The helical face of TolA from Comamonadaceae posed a problem of mixed chemistry: small alanines lay among long lysine, glutamate and glutamine side chains, so a binder had to cover shallow nonpolar ground while accommodating the polar groups around it. All structures here were computed, and every verdict on binding came from assessing those models, with nothing measured.

The target sequence: MKKHLLWVALAGSLFATTGANAMTKDEYNVAKEKISADYKVAKAKCDTLKDNAKDVCEKEAKGTENVAKAQLEQNYKPSDSHAKKVAEAKAEMAYEVAKEKCDDMNGNAKDACEQQAKAQHEAAKVELKRMKG

The starting minibinder, 69 residues long: SLSEEEERELRRLFEEDPEEFMRYFERRGGAGGALLARNFEQFKQFFDDDENEFLFRVFLNAFKALLSQ

Predicted starting complex, target first:
């Protein structure tokens, strides 16, 4: 009687812990397709904008896709390397958007804007090299 | 260029008083510091709250580079 109840409790506890932390391959493939579809929608919405606002919108859409892809790889197979690639994708997105916003400026102001965006990106790359992965 | 005491105070400001953190770099770095502070505000919006140590170190390294020019 008591031995039977003990085995039932152990089996139930064991099954509860094994289901909590894995994305299936099918869930990964669905998420991957959704990221691609979301990018196409976001990019198409940029077509309602003009000039630099459109270009910034497109950089944001592409950066968001790249971050989402890196995050999906980390969610599917967690590792230091995948976590580092998420931070890399975020830093790259921040740089590309900041650099694109400089195109609203002219002459020396544009040059200073671009140099500062580049300097901040270089500082981010130094810190990324310090990360595990 | 930055003392250890300055870096500790900057870390405290970054965590506790972000507006004063930005004003410090505007005062210390002049026009370049003001531009750095503005660009950093845009940069940090791409990161989550649990990435603040990375953000602080990126900003600090960029500011040190600015001061060494």
């Amino acid at each position: 009687m008591k031995k039977h109840l003990l085995w039932v409790a152990l089996a139930g506890s064991l099954f509860a812990t094994t289901g909590a932390n894995a994305m299936t391959k099918d869930e990964y493939n669905v998420a991957k397709e959704k990221i691609s579809a979301d990018y196409k929608v976001a990019k198409a919405k940029c077509d309602t904008l003009k000039d630099n606002a459109k270009d910034v919108c497109e950089k944001e859409a592409k950066g968001t896709e790249n971050v989402a892809k890196a995050q999906l790889e980390q969610n599917y197979k967690p590792s230091d390397s995948h976590a580092k690639k998420v931070a890399e994708a975020k830093a790259e997105m921040a740089y590309e958007v900041a650099k694109e916003k400089c195109d609203d400026m002219n002459g020396n102001a544009k040059d200073a804007c671009e140099q500062q965006a580049k300097a901040q990106h270089e500082a981010a790359k130094v810190e990324l090299k310090r990360m595990k992965g | 260029s930055l003392s250890e005491e300055e870096e500790r105070e900057l870390r405290r400001l970054f965590e506790e008083d972000p507006e004063e953190f930005m004003r410090y770099f505007e005062r210390r770095g002049g026009a370049g510091g003001a531009l750095l502070a503005r660009n950093f505000e845009q940069f940090k919006q791409f990161f989550d709250d649990d990435e603040n140590e990375f953000l602080f170190r990126v900003f600090l390294n960029a500011f040190k580079a600015l001061l060494s020019q």

The binder met the target through its third and fourth helices and the loop between them. Each round edited the current lead, initially this starting design.

The first round put arginine in place of Tyr24, phenylalanine in place of Gln42 and proline in place of Ala62, and was predicted to leave a far poorer binder. Gln42 had grazed the target's Lys101, whereas the new ring lay against its Ala94, Val97 and Ala98. Position 24 had no steady contact with the target either way. Proline may have strained the fourth helix, but the edits could not be judged separately.

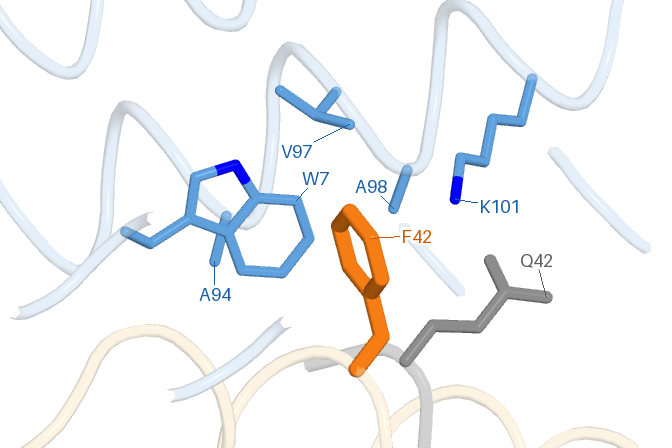
Phenylalanine in place of Gln42 near the target's Ala94, Val97, Ala98 and Lys101, with the old side chain gray, the new one orange and target residues blue. The close-ups each come from a single predicted structure, whose polar contacts are dashed; the text counts only contacts that most of the models share.

In a word, the prediction for arginine in place of Asn61 was better. Asparagine had hydrogen-bonded to the target's Glu127. Arginine formed a salt bridge with it and also rested against the target's Ala123 and Val126. Charge pairing and longer reach probably outweighed the like charge of the target's nearby Arg130. This design became the current lead.

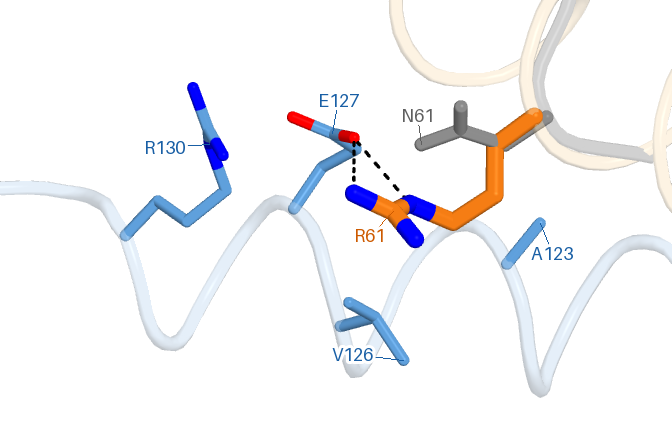
Arginine in place of Asn61, with the target's Ala123, Val126, Glu127 and Arg130.

When introduced into this binder, glutamate in place of Phe47 severely impaired predicted binding. The loop's ring had lain on the target's Lys90 and Ala91, and the variant could not be placed reliably. Although glutamate could in principle pair with lysine, this spot seemed to need nonpolar cover.

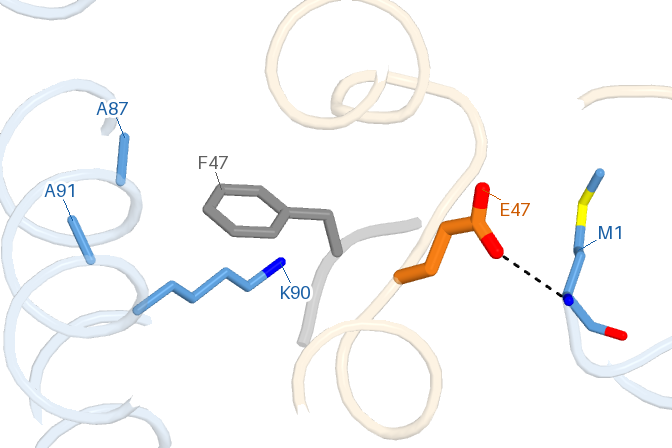
Glutamate in place of Phe47, with the target's Ala87, Lys90 and Ala91.

Against the current lead, histidine in place of Phe54 was predicted to give a much poorer binder. Phenylalanine had sat against the target's Glu127, Leu128 and Met131, while histidine yielded no dependable model of the complex. A smaller, more polar ring was presumably a poor partner for leucine and methionine.

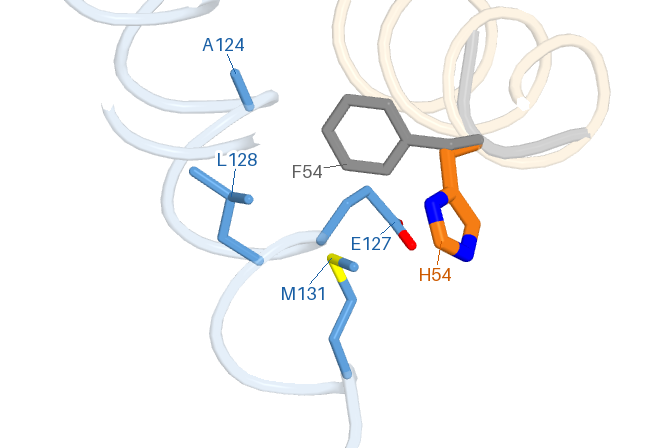
Histidine in place of Phe54, overlaid on the earlier pose beside the target's Glu127, Leu128 and Met131.

Aspartate in place of Asn39 was best summed up as neutral in the prediction. A backbone hydrogen bond with the target's Gln120 gave way to glancing contacts with its Ala98, Gln116, Ala117 and Gln120. Keeping asparagine's shape may have made the charge tolerable. The lead retained Asn39.

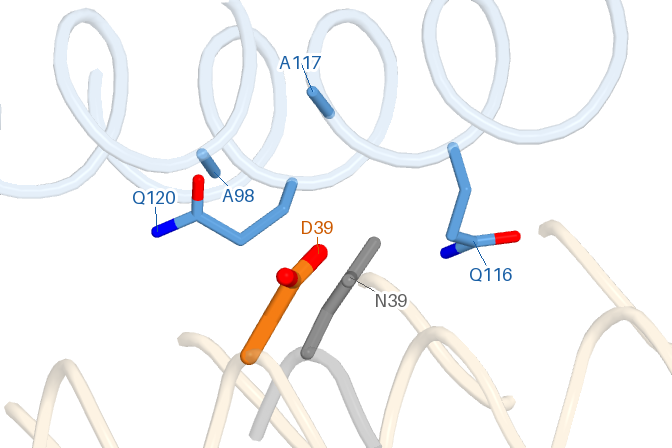
Aspartate in place of Asn39, with the target's Ala98, Gln116, Ala117 and Gln120.

Introducing valine in place of Phe43 badly weakened modelled binding. The ring had spanned the target's Ala91, Ala94, Gln120 and Ala124, and without it no convincing arrangement emerged. Alanines barely project from a helix, so valine was probably too short to fill the space above them.

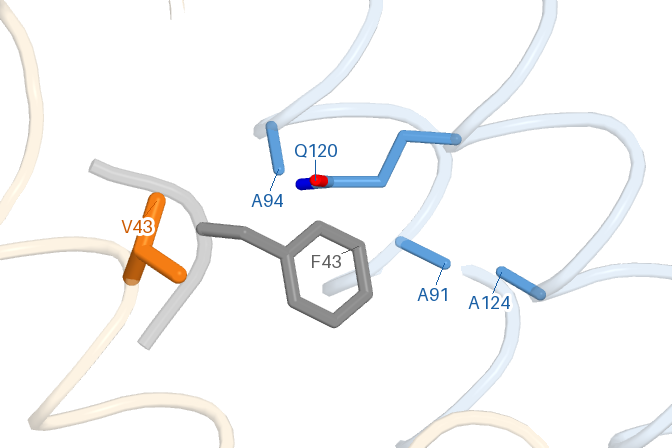
Valine in place of Phe43, overlaid on the earlier pose beside the target's Ala91, Ala94, Gln120 and Ala124.

Together, methionine in place of Leu35, glycine in place of Glu51 and tyrosine in place of Arg61 were predicted to leave a far poorer binder. Leucine had contacted the target's Ala112 and Gln116, and methionine met its Met105, Cys113 and Gln116. Glycine gave up the salt bridge to the target's Lys90, while tyrosine lost the one to its Glu127 and only brushed its Ala123. The lost charge pairs were a plausible cause, though no edit was isolated.

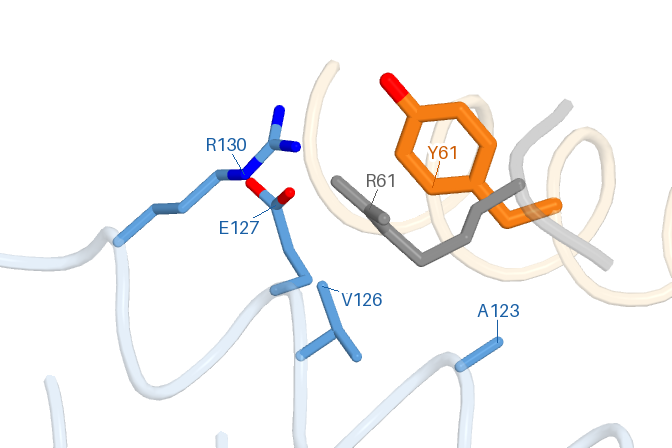
Tyrosine in place of Arg61, with the target's Ala123, Val126, Glu127 and Arg130.

For proline in place of Ala31, tyrosine in place of Phe46 and glutamate in place of Asp49, the computed verdict was better. Tyrosine kept phenylalanine's contacts with the target's Met93 and Ala94 and added a backbone hydrogen bond with its Lys90. Positions 31 and 49 stayed clear of the target, while the binder's Leu35, Leu36 and Glu51 gained packing. The hydrogen bond may have helped, but credit belonged to the set, and all three edits entered the lead.

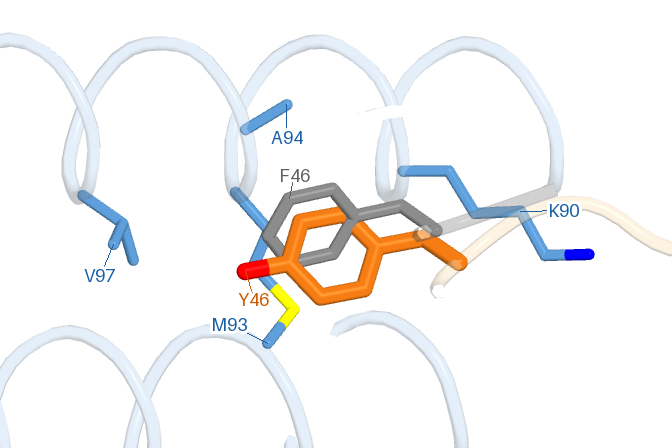
Tyrosine in place of Phe46, with the target's Lys90, Met93, Ala94 and Val97.

Leucine in place of Glu41 sharply impaired predicted binding. Neither side chain engaged the target steadily, yet the binder's Asn39 lost a hydrogen bond to the target's Gln120, and some packing by the binder's Leu35 and Glu51 disappeared. The effect looked indirect, and its size was unexplained.

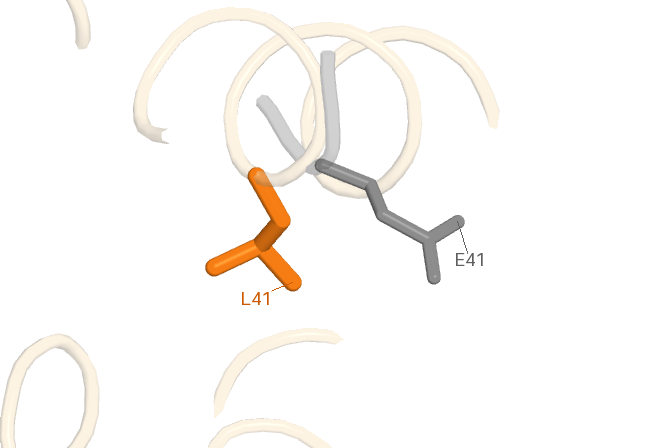
Leucine in place of Glu41, with no target residue close enough to draw.

Compared with the current lead, isoleucine in place of Phe40 was expected to make a much poorer binder. Phe40 had no lasting contact with the target, but the variant's position on the target became uncertain. The ring may have supported the binder's own fold, which interface contacts could not establish.

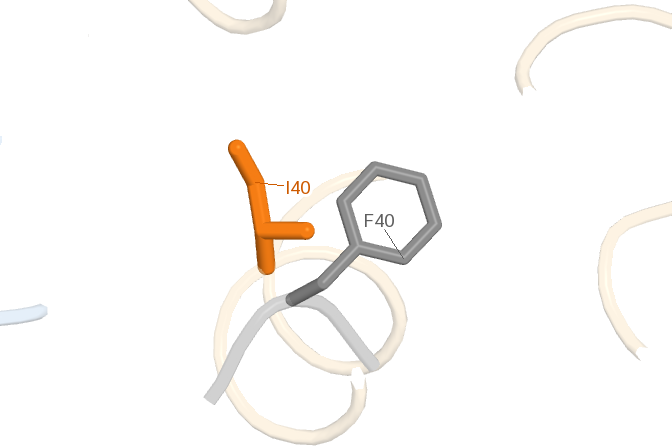
Isoleucine in place of Phe40, overlaid on the earlier pose with no target residue within drawing range.

One word for the modelled effect of valine in place of Leu55 was better. Neither residue held a contact with the target. Elsewhere, the binder's Gln42 gained a hydrogen bond to the target's Lys101 and moved off its Ala98. The smaller side chain may have let the binder's helices settle differently. Val55 was carried forward.

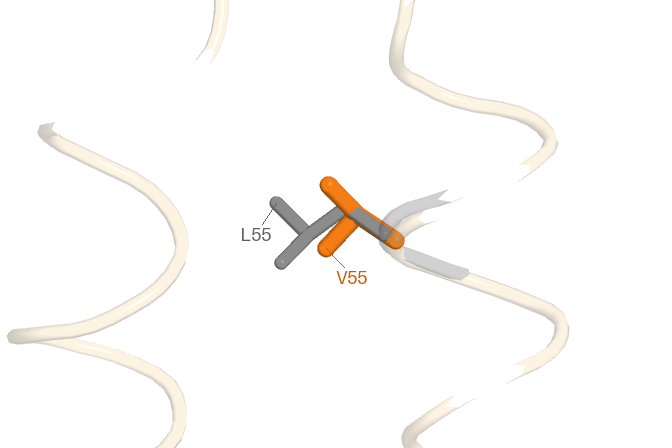
Valine in place of Leu55, with no target residue near enough to show.

Serine in place of Phe59 had essentially no effect on predicted binding. The ring's contact with the target's Gln120 vanished, as did the hydrogen bond from the binder's Tyr46, but the binder's Phe43 gained contact with the target's Gln120 and Ala124, perhaps compensating. The lead kept Phe59.

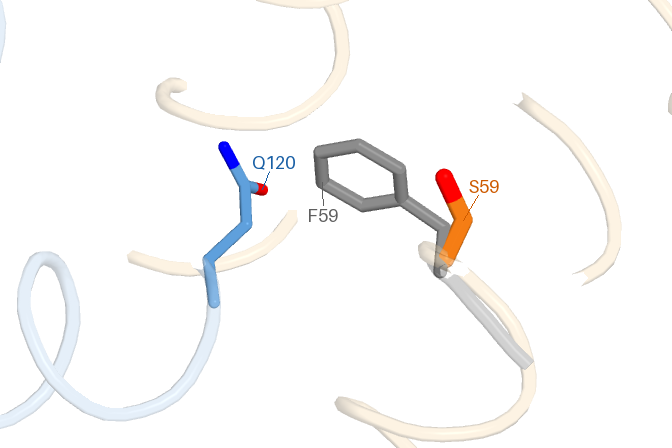
Serine in place of Phe59, with the target's Gln120.

Against the current lead, glutamate in place of Asp48 was predicted to leave the binder about unchanged. Aspartate's salt bridge to the target's Lys90 became a faint contact. That pairing appeared dispensable, possibly because the binder's Glu51 also served this lysine. Asp48 stayed.

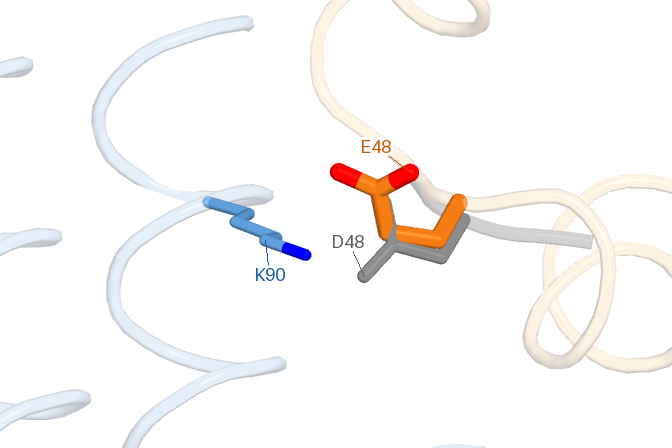
Glutamate in place of Asp48, with the target's Lys90.

Put briefly, the forecast for valine in place of Asn39 was far worse. Asparagine had both leaned on and hydrogen-bonded to the target's Gln120, whereas valine produced no trustworthy complex. Since aspartate had been tolerated earlier, the position seemed to suit a small polar group, and valine's branched, nonpolar shape may have fitted badly.

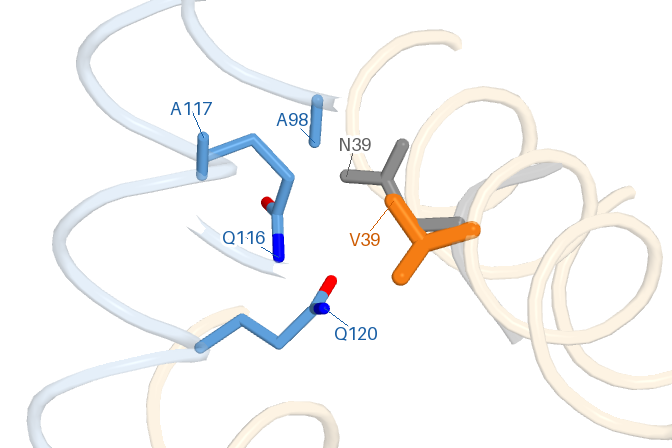
Valine in place of Asn39, overlaid on the earlier pose beside the target's Ala98, Gln116, Ala117 and Gln120.

Introduced together, aspartate in place of Phe47, tyrosine in place of Phe54 and glutamine in place of Ala62 greatly impaired computed binding. On the target, the original residues had respectively covered Ala87 and Lys90, met Glu127, Leu128 and Met131, and skimmed Gln120 and Ala123. The variant could not be positioned with confidence. The acid at position 47 echoed the earlier glutamate result, but the separate effects of the edits remained unknown.

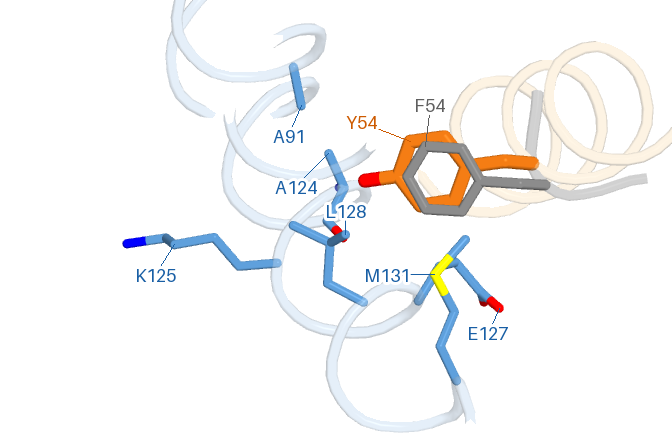
Tyrosine in place of Phe54, overlaid on the earlier pose beside the target's Ala124, Glu127, Leu128 and Met131.

Glutamate in place of Lys44 was predicted to leave a far poorer binder than the current lead. Neither residue had a steady partner on the target, but the binder's Asn39 let go of the target's Gln120, and the binder's Leu36 left the target's Gln116. Reversing the charge may have unsettled the third helix, though the contacts did not show how.

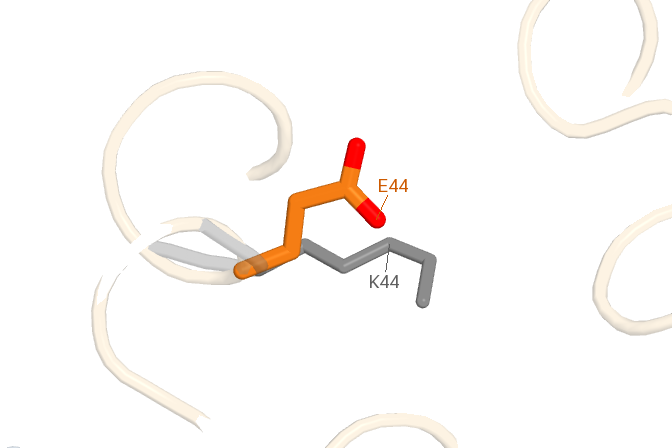
Glutamate in place of Lys44, with no target residue close enough to draw.

The best design overall carried Pro31, Tyr46, Glu49, Val55 and Arg61. Its interface was modelled with confidence, and it was predicted to bind far better than the start.

Its sequence: SLSEEEERELRRLFEEDPEEFMRYFERRGGPGGALLARNFEQFKQYFDEDENEFVFRVFLRAFKALLSQ

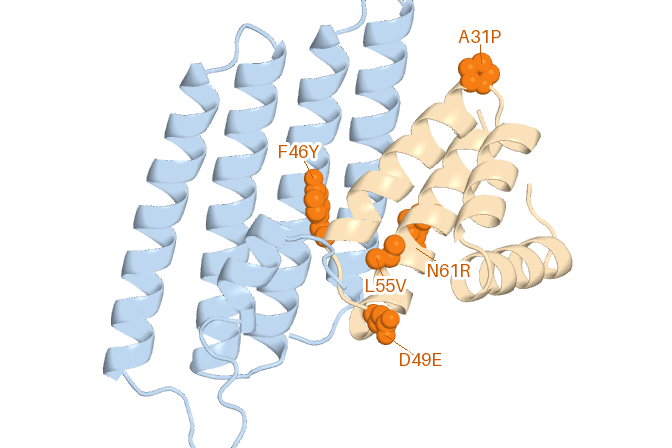
The whole final complex, with the target pale blue, the binder pale orange and side chains that differ from the start as orange spheres.

The predictions favored large nonpolar rings at binder positions 43, 47 and 54, covering the target's Ala91 and Ala94, its Ala87 and Lys90, and its Leu128 and Met131 respectively. Around them, they favored arginine at binder position 61 to pair with the target's Glu127 and a small polar residue at 39 beside its Gln120. Tyrosine at 46 and glutamate at 51 suited the target's Lys90 in the models, although neither was tested alone, while the binder's Asp48 and Phe59 looked replaceable.

The binder edits to avoid, on these predictions, were valine at 39 or 43, an acid at 47 and histidine at 54. Positions away from the target mattered too: the models preferred valine to leucine at 55, and favored keeping the binder's Phe40, Glu41 and Lys44.